Designing a minibinder for dihydrolipoamide acyltransferase

The target is dihydrolipoamide acyltransferase from Actinomycetes.

Target sequence: MSENVEAIRIPKTGVSVTEGAITEWLVSDGDTVEAGAPIYVLGTDKVENEIDAPVGGRIRVLVEADADEAHPVGTLIAEIIQG

Starting binder sequence: HLSMAERERKARLRRDIGSLRRQLALLAKLIDRMIAKGRPPEPVQRRVDYQARQKARLAQLERELAQ

The predicted pose of the binder on its target:
Amino acid sequence: MSENVEAIRIPKTGVSVTEGAITEWLVSDGDTVEAGAPIYVLGTDKVENEIDAPVGGRIRVLVEADADEAHPVGTLIAEIIQG
Amino acid sequence: HLSMAERERKARLRRDIGSLRRQLALLAKLIDRMIAKGRPPEPVQRRVDYQARQKARLAQLERELAQ
């Protein structure tokens, strides 16, 4: 078994940021993405940031987008499977 | 009349083309939203440049599928 699985977690985007919402996915579960592809929009404190894939691979989406549901920093929301 | 290998190649191309088309549709909407919100030109241009590269990649995959 030689897959690399890259965990995608809600990032800490600032010193006081403790949570963020996934306001929109920009890719679908099962998509092949390139490193640097925008994969979702993060909403924190009324600021939206586009989050890019750190690596290329096939993305597995684990948490649905919902602008009203914030998740703690570090919550696993997707995986990118490098083959 | 296609071989099994040719059928598998075309199936992979169709899957990749479909994925890229969906990603491009969402990217176009993202770019429109960034402009509407008055985002600075630099981050908008980075997404436009990425869009252009992915459109070129889509065109190449479509050509390969036609072969």

All structures here are computed, so read every effect on binding as a prediction rather than a measurement.

1. Does the binder hold the target more tightly with L to Y at position 30 and R to K at position 46? Yes, it is predicted to bind more tightly. On helix 1, L30 lies against target L26, P38 and E50. The larger Y30 trades target P38 for E24 and V41, and adds a hydrogen bond to target E50. Position 46 has no lasting contact either way, so tyrosine is the likelier cause, though it is not tested alone. Both replacements enter the parent sequence.

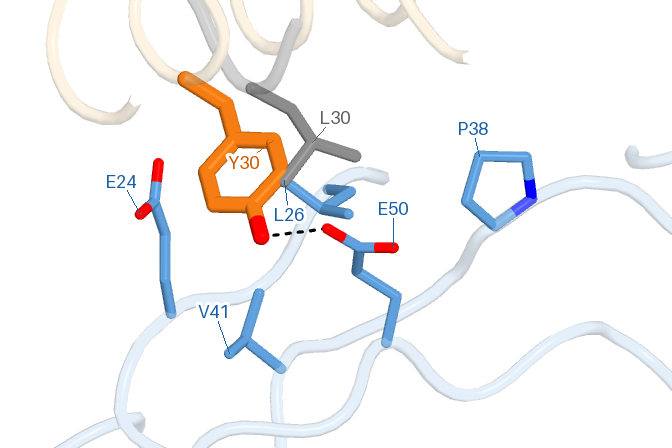
L to Y at position 30 beside target E24, L26, P38, V41 and E50, with the old side chain gray, the new one orange and target residues blue. Here and below, any dashes link polar atoms that lie close in one sampled model; the discussion ignores those that don't recur across predictions.

2. Would S to F at position 19, R to P at position 22 and R to L at position 57 make a stronger or a weaker candidate? Far weaker, the prediction suggests, and no reliable pose emerges. In the parent sequence, S19 hydrogen-bonds to the target's T32 backbone, while R22 and R57 form salt bridges with target D31 and E34. The new side chains cannot do this, and proline may also distort helix 1.

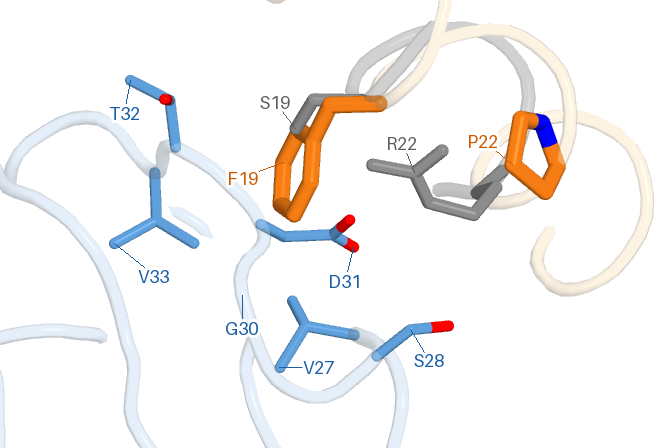
S to F at position 19 and R to P at position 22, overlaid on the earlier pose near target D31 and T32.

3. Should R to K at position 15 with R to A at position 47 count as a gain of binding? No, a large loss is predicted. R47, on helix 2, touches target P38 and forms salt bridges with target E50 and D52. Alanine keeps none of this, and K15 gives up contact with target R58. A new bridge from K46 to target D52 apparently cannot compensate.

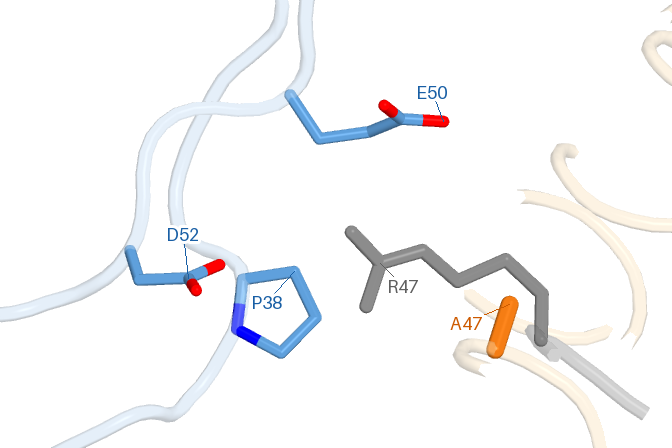
R to A at position 47, with target P38, E50 and D52.

4. Is a binder with S to P at position 19, Q to S at position 23 and R to M at position 47 at least as good as the parent sequence? No, it is predicted to fall far short, and its placement is uncertain. S19 and Q23 normally both hydrogen-bond to the target's T32 backbone. Proline and a shorter side chain may undo that anchor, while methionine cannot form the salt bridges of R47.

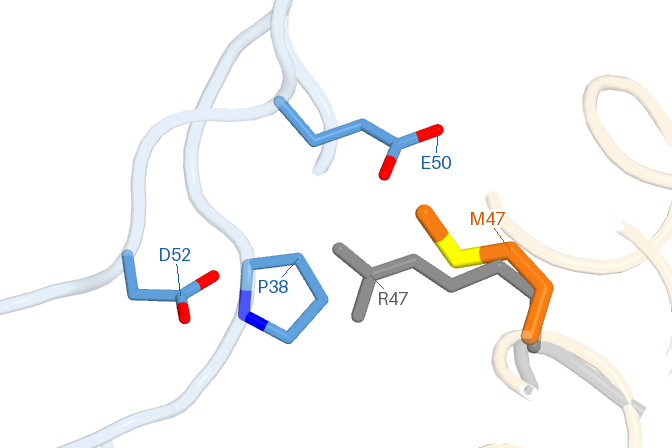
R to M at position 47, overlaid on the earlier pose near target P38, E50 and D52.

5. With R to Y at position 15 and R to V at position 47, is binding tighter than for the parent sequence? Yes, modeled binding is tighter. Y15 still rests against target R58, but without the like charge, and adds a hydrogen bond to the target's G30 backbone. V47 keeps contact with target E50 but no salt bridges, so those bridges appear dispensable here. Binder D16, K46 and Q54 gain polar contacts with target T32, D52 and E34, respectively. Both replacements are carried forward.

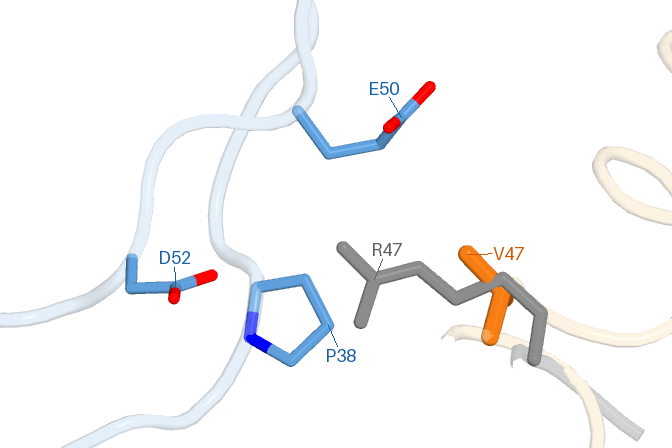
R to V at position 47, with target P38, E50 and D52.

6. Would the binder be stronger or weaker with Q to R at position 23, L to I at position 26 and R to K at position 57? Much weaker, by prediction. It settles into a different pose, where position 23 leaves target V27, D31 and T32 for target N49 and E50. I26 loses the hydrophobic patch at target L26 and V27, and K57 has no bridge to target E34.

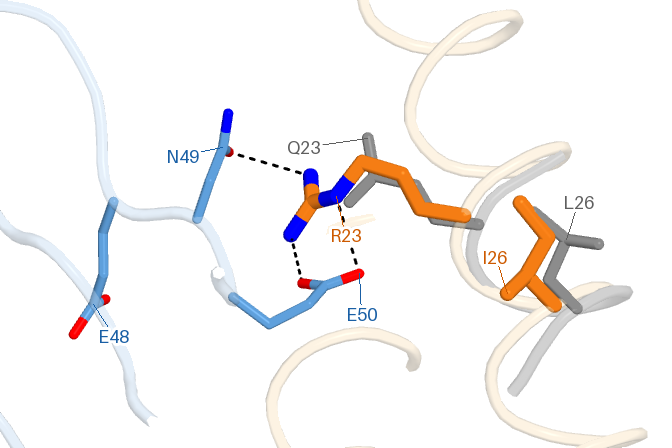
Q to R at position 23 and L to I at position 26 near target E48, N49 and E50, with the old binder overlaid on the new pose.

7. Do Q to Y at position 23 and Q to H at position 54 amount to a gain of binding? No, computed binding drops sharply, with no dependable pose. Q23 fits against target V27 and D31 while bonding to the T32 backbone, and Q54 hydrogen-bonds to target E34. Rigid rings may fail to reproduce that geometry at one or both sites.

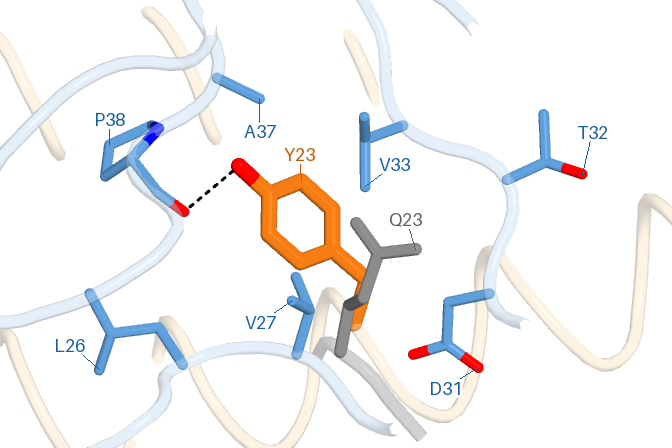
Q to Y at position 23, with target V27, D31 and T32.

8. Does a variant with L to K at position 26, Y to F at position 30 and Y to H at position 50 at least match the parent sequence? No, predicted binding is far weaker. K26 gains a hydrogen bond to target S28 but leaves target V27. F30, lacking the hydroxyl, loses the bond to target E50 and contact with target E24. H50 still touches target A37 and P38, so the helix 1 changes offer the clearer explanation.

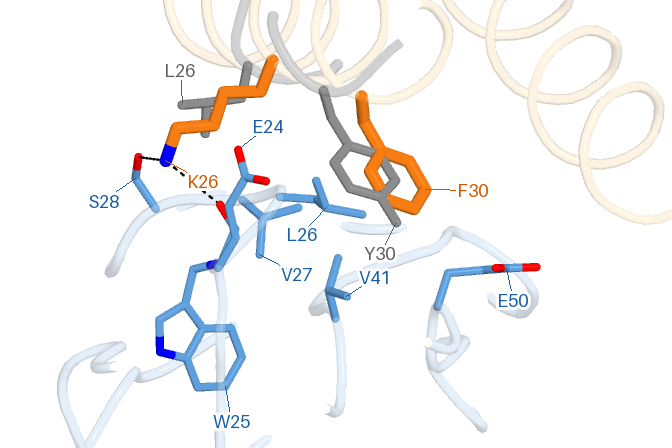
Y to F at position 30 and L to K at position 26, with target E24, L26, V27, S28 and E50.

9. Do D to Q at position 16 and M to Y at position 34 tighten binding? No, it is expected to be much weaker. The pose changes, and neither new residue keeps a steady hold on the target. M34 only grazes target E50 in the parent sequence, whereas D16 hydrogen-bonds to target T32, so losing that bond may contribute.

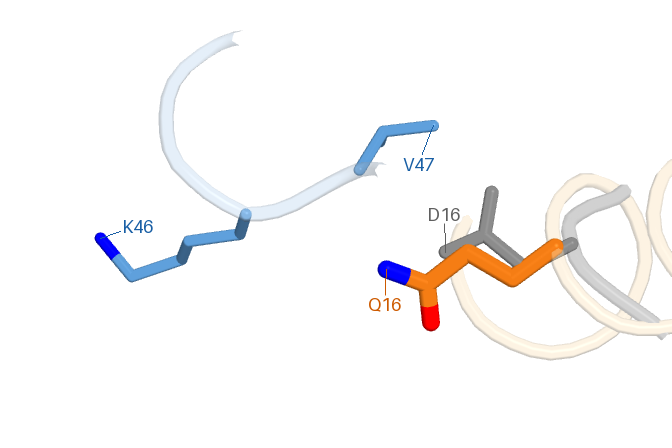
D to Q at position 16, with target K46 and V47 and the old binder overlaid on the new pose.

10. Would Y to R at position 15, D to E at position 16 and L to K at position 26 give a stronger or a weaker candidate? Weaker, according to the prediction. Position 15 loses target G30 and R58, and E16 loses target T32 despite keeping its charge. K26 still lies against target L26 and V27, presumably through its hydrocarbon stem.

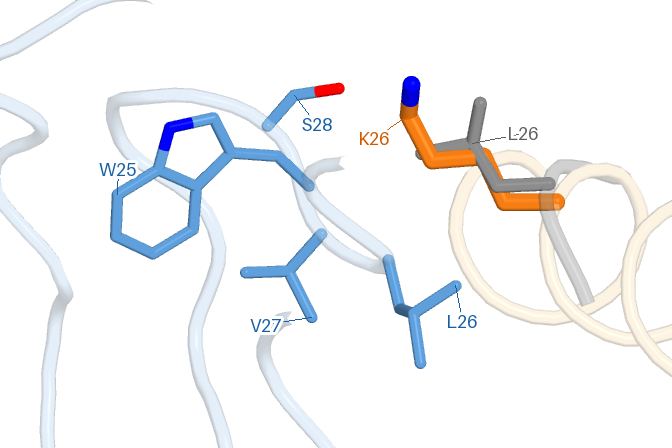
L to K at position 26, with target W25, L26, V27 and S28.

11. Should D to L at position 16 with R to Q at position 22 be considered a gain of binding? No, the predicted loss is large, and the binder cannot be placed with confidence. Leucine's side chain cannot hydrogen-bond to target T32, and neutral glutamine cannot form the salt bridge to target D31. This stretch of helix 1 probably depends on such polar anchors.

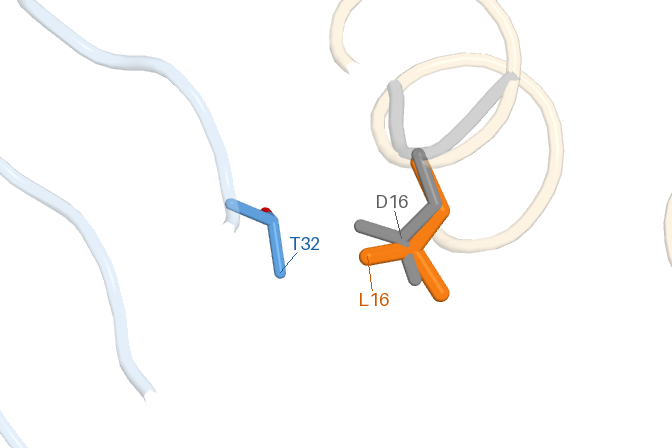
D to L at position 16, overlaid on the earlier pose near target T32.

12. If the parent sequence sets the bar, do Y to R at position 15 and K to Q at position 37 clear it? No, modeled binding falls far below it, and the pose is unresolved. In the earlier pose, arginine would return a positive charge beside target R58, while glutamine would remove the salt bridge to target E48. Both plausibly worsen the charge match.

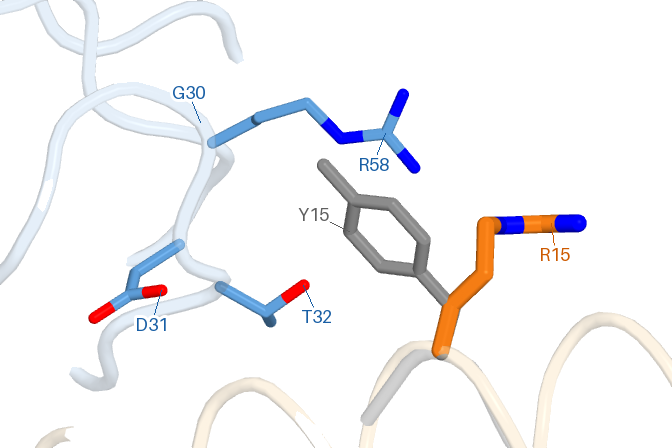
Y to R at position 15, overlaid on the earlier pose near target G30 and R58.

13. Is binding tighter with G to A at position 18, P to A at position 43 and Q to Y at position 54? Yes, tighter binding is predicted. Y54 gives up a hydrogen bond to target E34 and only brushes target E34 and A37, but Y50 gains contact with target G36, and R53 bridges to target E34. Neither alanine makes a lasting contact, though both may steady their helices better than glycine or proline. All three replacements join the parent sequence.

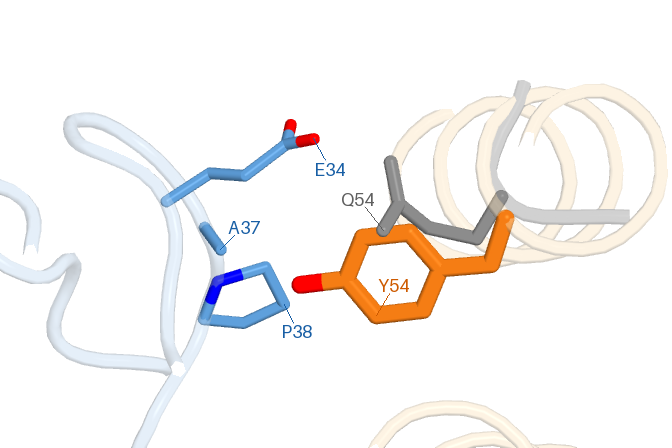
Q to Y at position 54, with target E34, A37 and P38.

14. Would L to N at position 26 and Y to L at position 30 strengthen or weaken the candidate? They are predicted to weaken it greatly. N26 bonds to the backbone of target L26 but loses target V27. L30 gives up target E24, V41 and the hydrogen bond to E50. Binder D16 and S19 also lose their bonds to target T32, which new backbone contacts from Y50 and Y54 seem unable to offset.

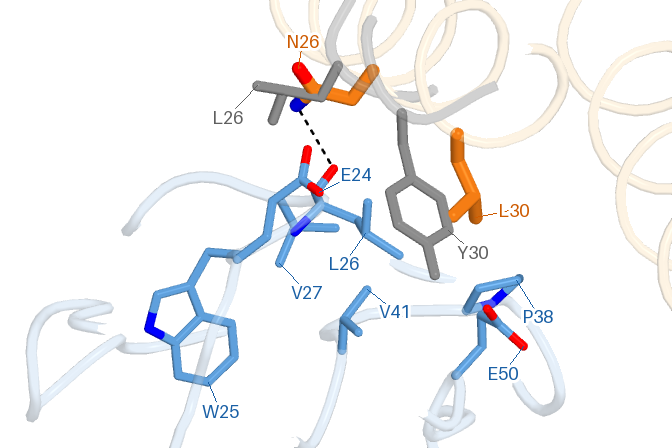
Y to L at position 30 and L to N at position 26, with target E24, L26, V27, V41 and E50.

15. Does the binder gain binding from S to Y at position 19 and R to Y at position 39? No, it is expected to lose a great deal, and no convincing pose appears. Small S19 sits close against target D31 and T32, where a ring may not fit. In the binder's loop, tyrosine cannot replace the salt bridge from R39 to target E50.

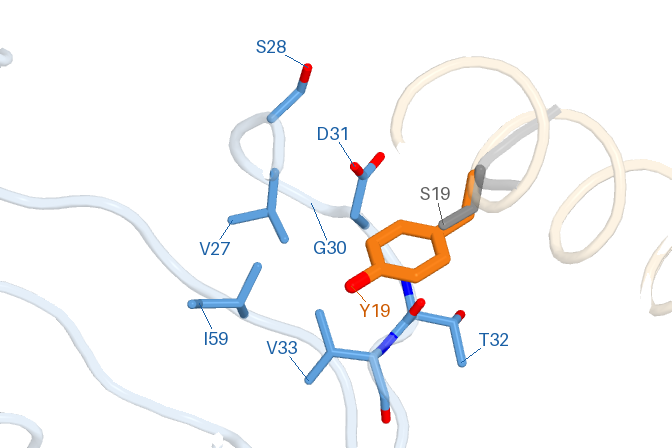
S to Y at position 19, overlaid on the earlier pose near target G30, D31 and T32.

16. Does a binder with R to N at position 39 and R to K at position 57 measure up to the parent sequence? No, its predicted binding falls short. K57 preserves the salt bridge to target E34, whereas N39 loses the one to target E50, making the loop charge the likelier cause. Binder Q23 also loses contact with target D31.

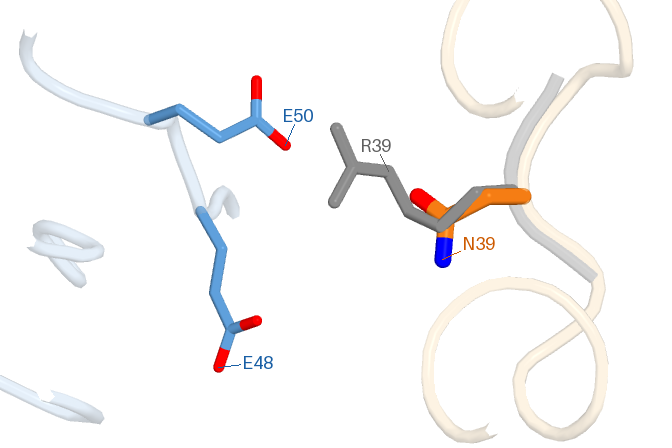
R to N at position 39, with target E48 and E50.

17. With L to Y at position 26, L to Y at position 27 and R to L at position 39, does the binder hold on more tightly? No, computed binding is much weaker. Y26 adds a hydrogen bond to target S28, and Y27 adds one to the target's P38 backbone. However, L39 loses the bridge to target E50, Y30 no longer rests against target E24 and E50, and V47 leaves target E50. The added bulk may disturb the neighboring fit.

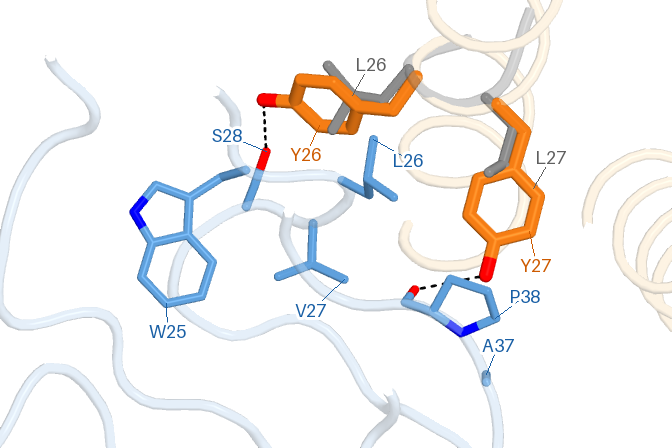
L to Y at positions 26 and 27, with target L26, V27, S28 and P38.

18. Would Y to R at position 15, K to R at position 29 and Y to F at position 50 yield a stronger or a weaker binder? A weaker one is predicted. R15 loses the bond to target G30 and brings like charge near target R58. F50 keeps target A37 and P38 but, without a hydroxyl, loses the bond to the target's G36 backbone. Position 29 has no steady contact in either form.

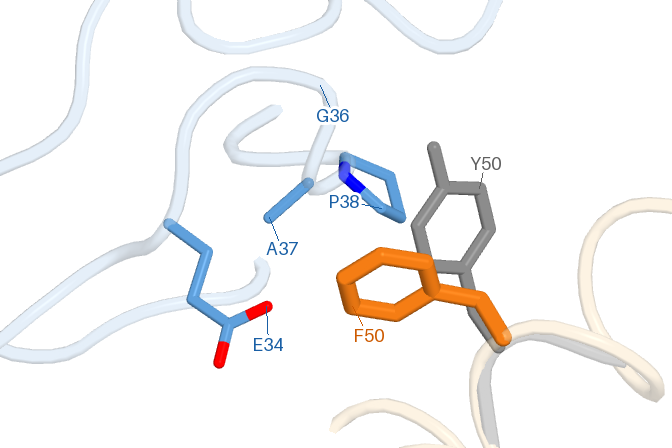
Y to F at position 50, with target E34, G36, A37 and P38.

19. Should S to N at position 19, R to Q at position 22 and R to H at position 39 count as a gain of binding? No, predicted binding falls steeply, leaving no trustworthy pose. Removing both arginines probably costs the salt bridges to target D31 and E50, and asparagine may fit less well than serine beside target T32.

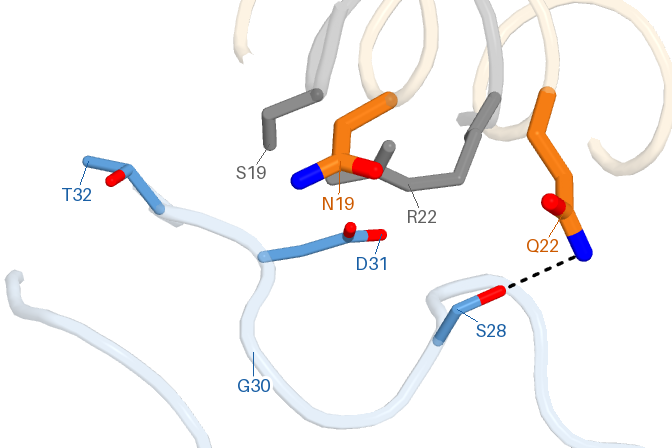
S to N at position 19 and R to Q at position 22, overlaid on the earlier pose near target D31 and T32.

The best design comes from round 13 and includes the replacements from rounds 1 and 5. Its interface is modeled with confidence, and it is predicted to bind far better than the starting binder.

Final binder sequence: HLSMAERERKARLRYDIASLRRQLALLAKYIDRMIAKGRPPEAVQKVVDYQARYKARLAQLERELAQ

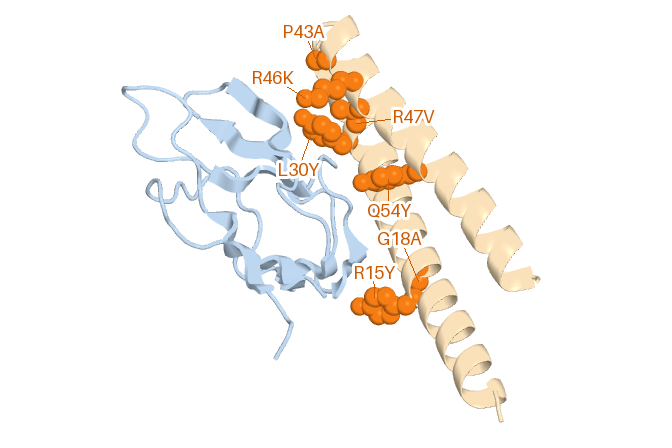
The final complex, with the target pale blue, the binder pale orange and side chains that differ from the start as orange spheres.

The predictions favor a hydrophobic center on helix 1, with leucine at position 26 against target L26 and V27, and tyrosine at 30 covering target V41 and bonding to target E50. Beside it, they favor uncharged Y15 next to target R58, with D16, small S19 and Q23 hydrogen-bonding to target T32. On helix 2, Y50 suits target G36, A37 and P38, and valine suffices at 47. The target's acidic residues call for positive partners: binder R22 for target D31, R33 for E24, K37 for E48, R39 for E50, and R53 and R57 for E34.

The predictions disfavor proline within helix 1, bulky residues at binder positions 19 and 23, polar replacements at 26, positive charge at 15, and loss of the arginines at 22 and 39 or the hydroxyls at 30 and 50. Because every round combines replacements, each single-position preference remains an inference.